The target is a metallophosphoesterase family protein from Cohaesibacter, and the sequence used may be just one domain of it. The site is a surface of helices and loops that mixes charged and aromatic side chains.

The target sequence: MSSGIMQSATNLMQGTGGRPRWVLDVQPEDVYAIGDIHGCLDLLLLLEEQIFAEVEERASPALIVYVGDLVDRGPDSKGVIDHCLHAPLPQNVERLVLCGNHDLTYSEFLMQPSLSSPWIGWGGLATLASYGIDLEDFRRTGLPESALFRWLAERIPAEHMAFIAGLPAALTMPKAHIVHAGLRHDTPMQEQTVRDLMWSRDQFLVEEPASDRLIIHGHTPFNKPEIGPGRIGIDTGAVYGNALTAIHLRGESYRFLEVPAAKD

The binder is a nanobody, and its starting sequence is: QVQLVESGGGLVQPGGRLRLSCAASGFTFPIADMQWYRQSPGTERELVAAIDIGDGYTDYGDSVKGRFTISRDNAKTTVYLEMNSLKPEDTATYYCSAIENGKRYWGRGTQVTVSS

Predicted structure:
Amino acid sequence: MSSGIMQSATNLMQGTGGRPRWVLDVQPEDVYAIGDIHGCLDLLLLLEEQIFAEVEERASPALIVYVGDLVDRGPDSKGVIDHCLHAPLPQNVERLVLCGNHDLTYSEFLMQPSLSSPWIGWGGLATLASYGIDLEDFRRTGLPESALFRWLAERIPAEHMAFIAGLPAALTMPKAHIVHAGLRHDTPMQEQTVRDLMWSRDQFLVEEPASDRLIIHGHTPFNKPEIGPGRIGIDTGAVYGNALTAIHLRGESYRFLEVPAAKD
Amino acid sequence: QVQLVESGGGLVQPGGRLRLSCAASGFTFPIADMQWYRQSPGTERELVAAIDIGDGYTDYGDSVKGRFTISRDNAKTTVYLEMNSLKPEDTATYYCSAIENGKRYWGRGTQVTVSS
């Protein structure tokens, strides 16, 4: 029926109501993971252009994985979500989009919006602005805050809200885990907390390898890809004017693709 | 090089309040995270509070939860530690720390003494 790579994936969180944590028992031949995007649609398009050119040349199945943080801070969060939902892919390519801490926080805001949400100060105003939303317009209506949910729902496509609410938290493959932030040591993937996966901090970055396989992650920005003990960090600060990075996994090796951000 | 300058330490009575500041300068890449640690003589440094500079997420050591609050002013590249309900056990040198480009930097520390 489906001919896609993810057709064979199993969900470690089946029946729990939690975000999916996907497992592939067979390593895809080519995997590309893309670091934190934060609304940098133009960099994403350029990076995917490089990836698609390689994939079309090889004509073999490829999986593209976004590590999460699609939204906040940057100029076009709406456009990044539209891209995930609607952009065509080469016939032999699939895209899997993971949830980052900014995507989770945006989803929580949409489910229960508040004018006092801390998300607004974490870069959420840029996300709202990408939809043409200015919260002062809501305030001018004089409506009670309880009306904010419907007011936003008239301005944010329902498919965008559903998409962000459904994003998986992790991908496990024979050769690597791909997660937004990190993993807690000696802990099965099913038992990791959302905080571990999306907010991991200093402990993860300095520990001995947390897993028997490579961990590919974003969340902590570096000016170049960071090769640490048993981990590779691919958040290279696209939204801060540095670069958007992908790691390409093939066989026993990996390499990086990069799109530098605008100069200055 | 990244430089971290702490201020606001001093002598205070039990139950009192202090506000520490840490200003960062000299960085060439965005600061990812800033933290407060503390160390008493004869002990190891322990984490007091951390804040993600990008999204404002905070974390606290168990012994200070509910009493201390970390906050930031990104325009000044400064973090604050509001310390309430101070106890003699909070007496320590308080160190600011920051991660820039994956490397951790330390300030020189500021002394907090809680004494009746």

Residues are numbered sequentially along each chain, without an antibody numbering scheme. All structures and binding outcomes here are computer predictions, not measurements.

The site's helices present Asn101, His102, Trp122, Arg195, Trp199, Arg201, Asp202 and Val206, and its loops add Arg73, Pro221, Phe222, Asn223 and Tyr240. Each variant is compared with the parent, the best design so far. Changes are always in the binder, and the residues they touch belong to the target.

We begin with Pro30 to Ile in CDR1, Gly56 to Trp in CDR2 and Asn101 to Gln in CDR3. Pro30 rests on Tyr240, Gly56 grazes Trp122, and the binder's Asn101 hydrogen-bonds to both the backbone and side chain of Asn223. Together the changes sharply reduce predicted affinity. The variant has no dependable pose, so there are no new contacts to read, and this result alone cannot tell us which change is responsible.

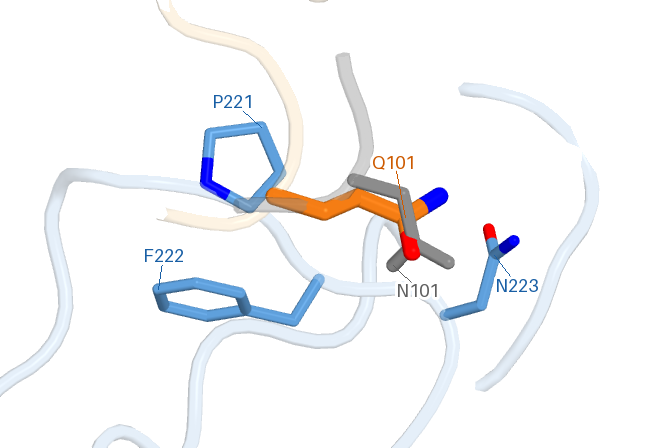
Asn101 to Gln beside Pro221, Phe222 and Asn223, with the old side chain gray, the new one orange and target residues blue. Here and below, any dashes link polar atoms that lie close in one sampled model; the description keeps to bonds found in a majority of the models.

The next variant combines Ala32 to Ser and Gln35 to Tyr in CDR1 with Ile99 to Gly in CDR3. Ala32 lies against Pro221, while the other two only brush Asp202. With these changes, predicted affinity slips, and the binder finds no clear placement. Adding a hydroxyl, adding a ring and removing a hydrophobic side chain could each disturb the fit, but their effects cannot be separated.

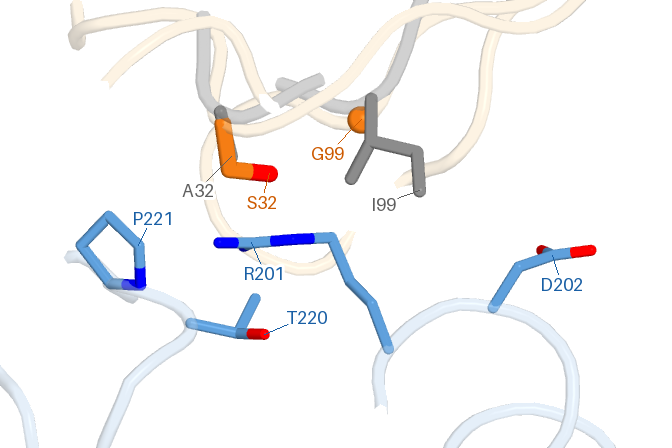
Ala32 to Ser and Ile99 to Gly, with the target's Arg201, Asp202, Thr220 and Pro221.

Now Gly56 to Thr is made alone, at the edge of Trp122. This variant is predicted to associate less readily than the parent, and its pose is uncertain. Glycine takes little room and allows backbone angles that a branched residue such as threonine resists, and either property may matter in this loop.

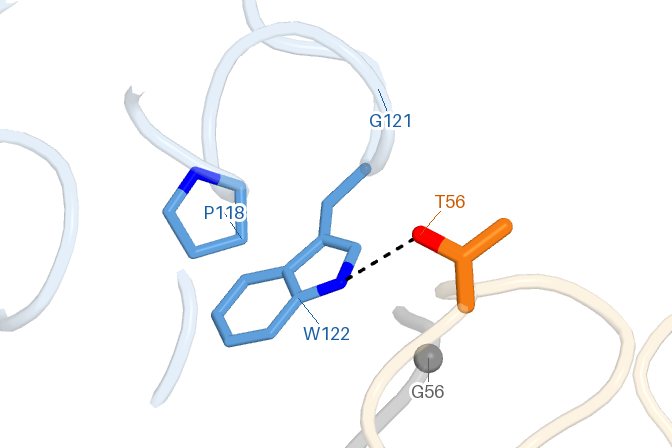
Gly56 to Thr near the target's Pro118, Gly121 and Trp122.

The binder's Asn101 to Tyr replaces the small amide that hydrogen-bonds to Asn223 with an aromatic ring. The prediction is for worse binding. No reliable pose emerges, but a plausible reading is that the ring is too large to reproduce the amide's bonds to this target loop.

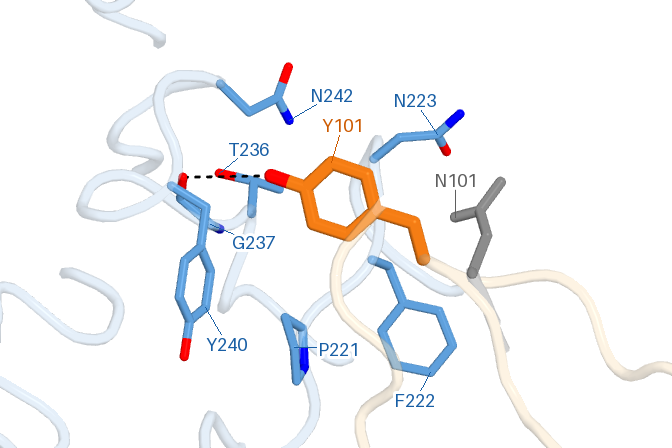
Asn101 to Tyr, with target residues including Pro221, Phe222, Asn223 and Tyr240.

Gly56 to Leu puts a flexible hydrophobic side chain where glycine just reaches Trp122. The result is a looser predicted binder than the parent, again without a settled pose. Leucine lacks threonine's branch next to the backbone, so the trouble may lie in having a side chain here at all.

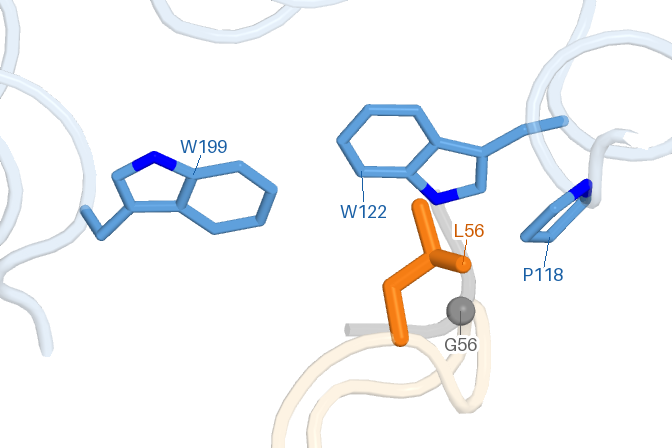
Gly56 to Leu among the target's Pro118, Trp122 and Trp199.

Next come Ile53 to Leu and Gly54 to Leu in CDR2, together with Asn101 to Gln. Ile53 has no lasting contact, Gly54 hydrogen-bonds through its backbone to Arg73, and the binder's Asn101 holds Asn223. Predicted binding is up, and this variant becomes the parent, with all three changes carried forward.

Leu53 still makes no steady contact. Leu54 keeps the backbone bond and adds packing against Pro221. Gln101 gives up the bond to the Asn223 side chain, keeps the one to its backbone, and reaches Phe222. Nearby, the binder's Asp55 loses a hydrogen bond to Trp199 but gains one to His102, along with salt bridges to Arg73 and Arg201. The added packing and better-paired charge probably both help, though no single change can take the credit.

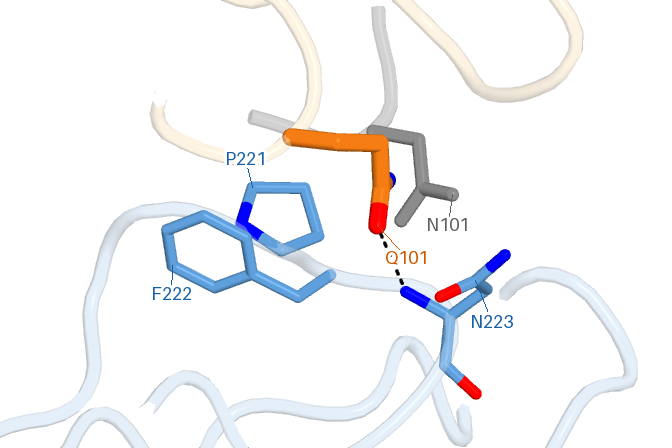
Asn101 to Gln alongside the target's Pro221, Phe222 and Asn223.

The following variant carries Phe29 to Met and Asp33 to His in CDR1, plus Asp55 to Arg. Phe29 lies across Pro221, Phe222, Asn223 and Asn242, and Asp33 sits against Arg201. Asp55 pairs with Arg73 and Arg201 and hydrogen-bonds to the target's Asn101, His102 and Trp122. The combination greatly reduces predicted affinity and leaves no trustworthy pose. A positive charge between two arginines is an obvious suspect, but losing the Phe29 ring or the acid at position 33 could also contribute.

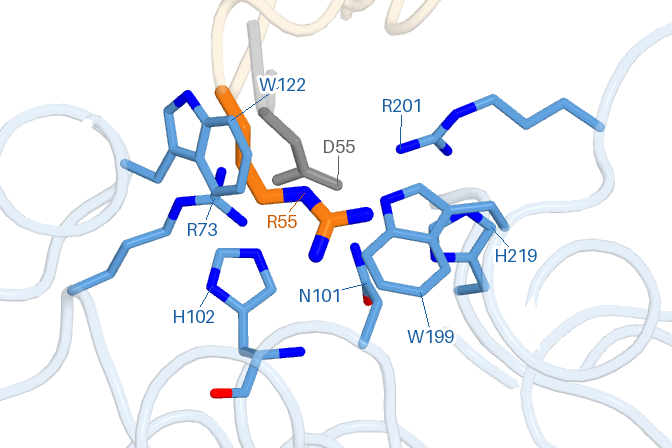
Asp55 to Arg, laid onto the parent's pose, with target residues including Arg73, Asn101, His102 and Arg201.

Pro30 to Ile is now tested alone, in a parent whose Pro30 no longer touches the target consistently. Predicted affinity climbs steeply, and the variant becomes the parent. Ile30 packs against both Pro221 and Tyr240, so its larger hydrophobic side chain probably covers ring surfaces that proline leaves exposed.

The parent now holds two of the first variant's three changes. That points to Gly56 to Trp as the likely cause of that earlier loss, although the surrounding sequence differs.

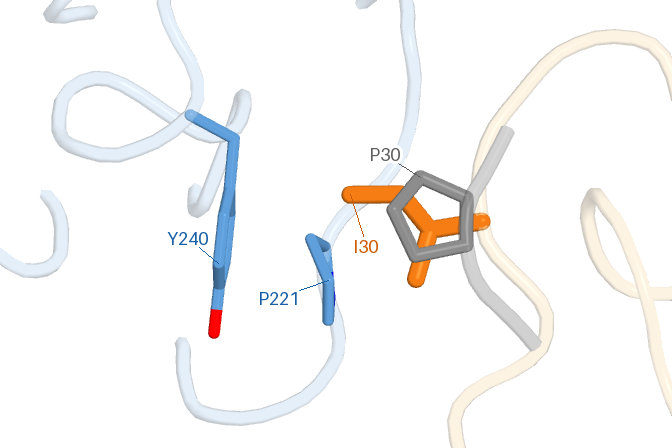
Pro30 to Ile beside the target's Pro221 and Tyr240.

Asp55 to Leu exchanges the carboxylate that engages Arg73, Arg201, Asn101 and His102 of the target for a hydrocarbon of similar size. This variant is expected to associate far less readily than the parent, and it cannot be placed with confidence. Leucine can form neither salt bridges nor side-chain hydrogen bonds, which suggests that this pocket needs the acid's chemistry and that filling the space is not enough.

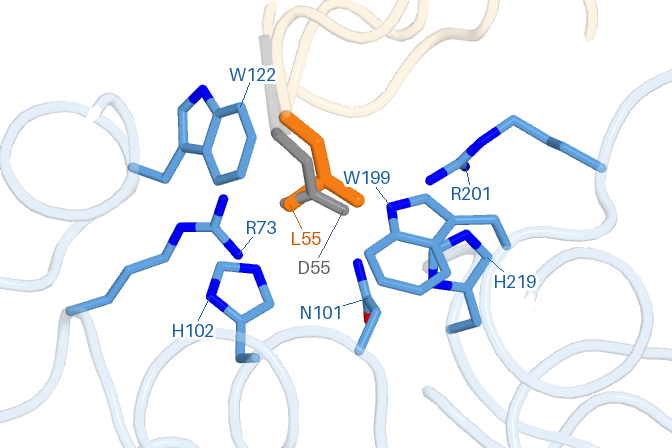
Asp55 to Leu, with surrounding target residues including Arg73, Asn101, His102 and Arg201.

Another variant joins Tyr57 to Phe and Asp59 to Asn in CDR2 with Arg104 to Leu in CDR3. Tyr57 rests on Trp199, Asp59 pairs with Arg195, and Arg104 pairs with Asp202 while leaning on Val206. Predicted binding is much worse.

The binder adopts a different pose, with Phe57 against Arg201 and Thr220, Asn59 bonded to the Pro221 backbone, and Leu104 on Tyr240. Removing two salt bridges at once may leave too little to hold the original orientation, though the lost tyrosine hydroxyl could matter too.

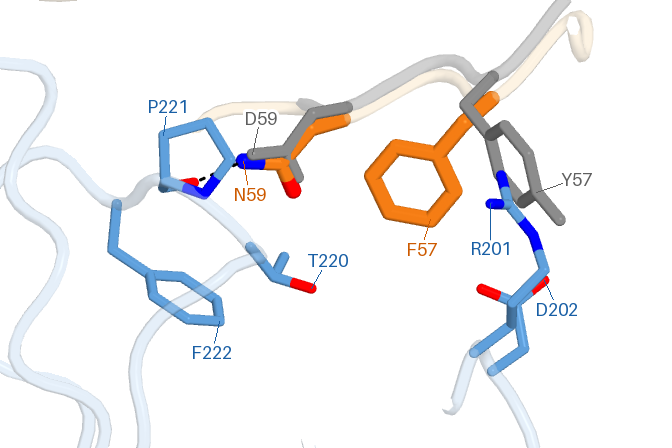
Tyr57 to Phe and Asp59 to Asn, with the parent laid onto the variant's pose, near the target's Arg201, Asp202 and Thr220 to Phe222.

Gly56 to Arg, Tyr57 to Glu and Asp59 to Thr together alter the stretch that skims Trp122, covers Trp199 and pairs with Arg195. The variant is a far looser predicted binder than the parent, with no well-defined pose. It gives up the glycine, an aromatic contact and the acid at position 59, any of which could account for the loss.

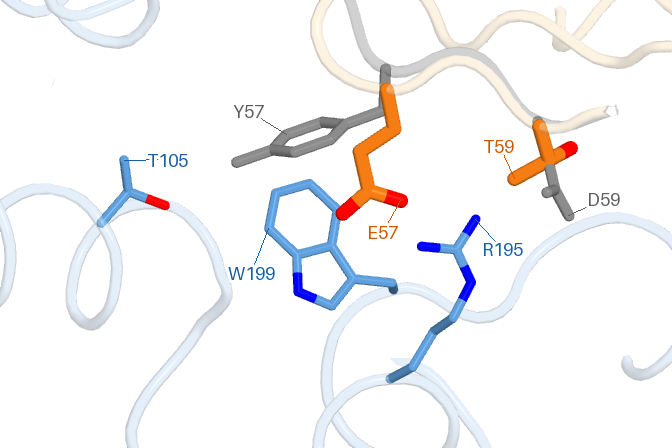
Tyr57 to Glu and Asp59 to Thr, laid onto the parent's pose, beside the target's Thr105, Arg195 and Trp199.

Ile30 to Phe, Gln35 to Arg and Leu54 to Trp each enlarge a side chain. Ile30 contacts Pro221 and Tyr240, Gln35 lightly touches Asp202, and Leu54 lies on Pro221 with its backbone bonded to Arg73. Predicted binding is sharply down, and the placement is unresolved. Two new rings may crowd Pro221, but the arginine's part is unknown.

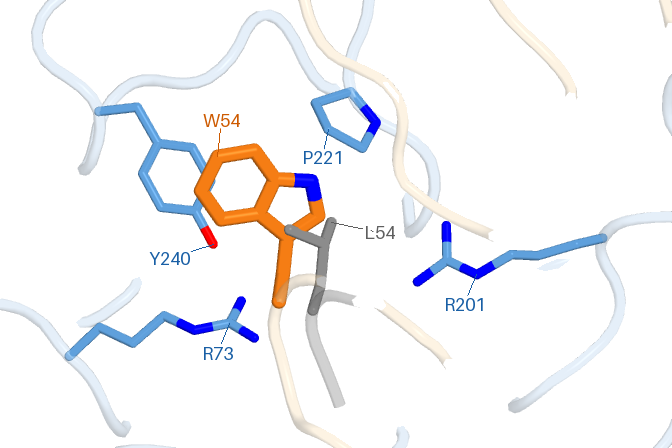
Leu54 to Trp among the target's Arg73, Arg201, Pro221 and Tyr240.

Asp52 to Asn in CDR2 is combined with Tyr57 to Met and Arg104 to Trp. Asp52 forms a salt bridge with Arg201, Tyr57 covers Trp199, and Arg104 meets Asp202 and Val206. This set strongly reduces predicted affinity and yields no convincing pose. Once again two charge pairs are removed together, which is a likely cause, although the lost ring cannot be excluded.

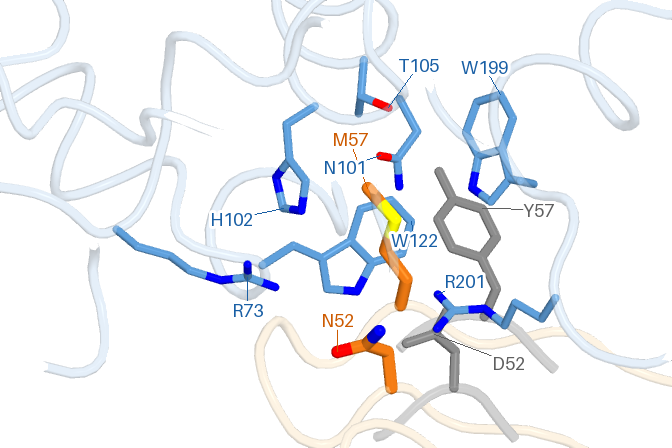
Tyr57 to Met and Asp52 to Asn, with target residues including Arg73, Trp122, Trp199 and Arg201.

Gly56 to Tyr places an aromatic ring where glycine makes only glancing contact with Trp122. With this change, predicted affinity falls steeply. Tyr56 does pack against Trp122, but Asp59 loses its salt bridge to Arg195 and Arg104 comes off Val206. Making room for a side chain here probably shifts the loop or the whole binder, which would fit the losses with every other replacement at this position. A new contact can cost more elsewhere than it gains locally.

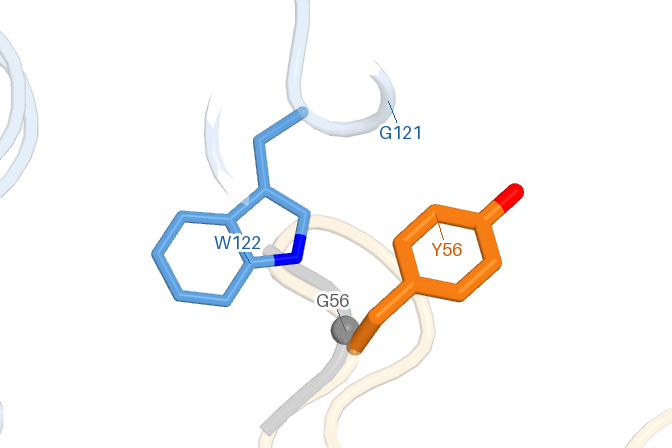
Gly56 to Tyr next to the target's Gly121 and Trp122.

The best design overall carries Pro30 to Ile, Ile53 to Leu, Gly54 to Leu and Asn101 to Gln. It is predicted to bind far better than the starting nanobody, with a confidently modelled interface.

Its sequence is: QVQLVESGGGLVQPGGRLRLSCAASGFTFIIADMQWYRQSPGTERELVAAIDLLDGYTDYGDSVKGRFTISRDNAKTTVYLEMNSLKPEDTATYYCSAIEQGKRYWGRGTQVTVSS

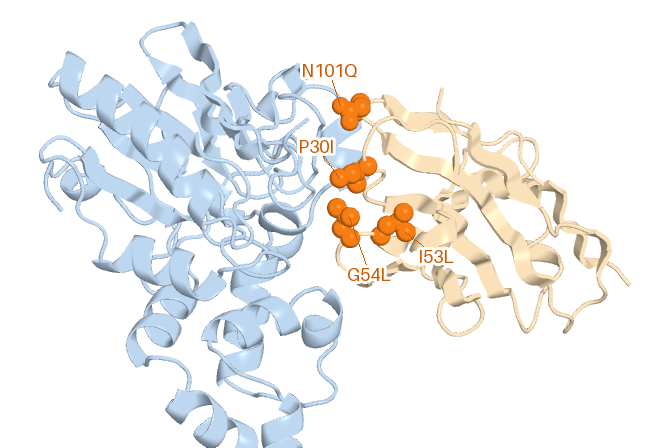
The whole final complex, with the target pale blue, the binder pale orange and the side chains that differ from the start as orange spheres.

For this target, the predictions favor hydrophobic packing around Pro221 next to a set of matched charges. Ile30, against Pro221 and Tyr240, is the one gain traced to a single change. It is flanked by the Phe29 ring, the aliphatic Leu54 and Gln101, whose amide reaches the Asn223 backbone.

On the charged side, the clearest preference is for Asp55, between Arg73 and Arg201. The models also support keeping Asp52 for Arg201, Asp59 for Arg195, Arg104 for Asp202 and the Tyr57 ring for Trp199, though these were only changed in groups. Position 56 is best left as glycine. The predictions argue against adding a side chain there, neutralizing or reversing the paired charges, and placing tyrosine at binder position 101. More tentatively, they also argue against large aromatics at positions 30 and 54.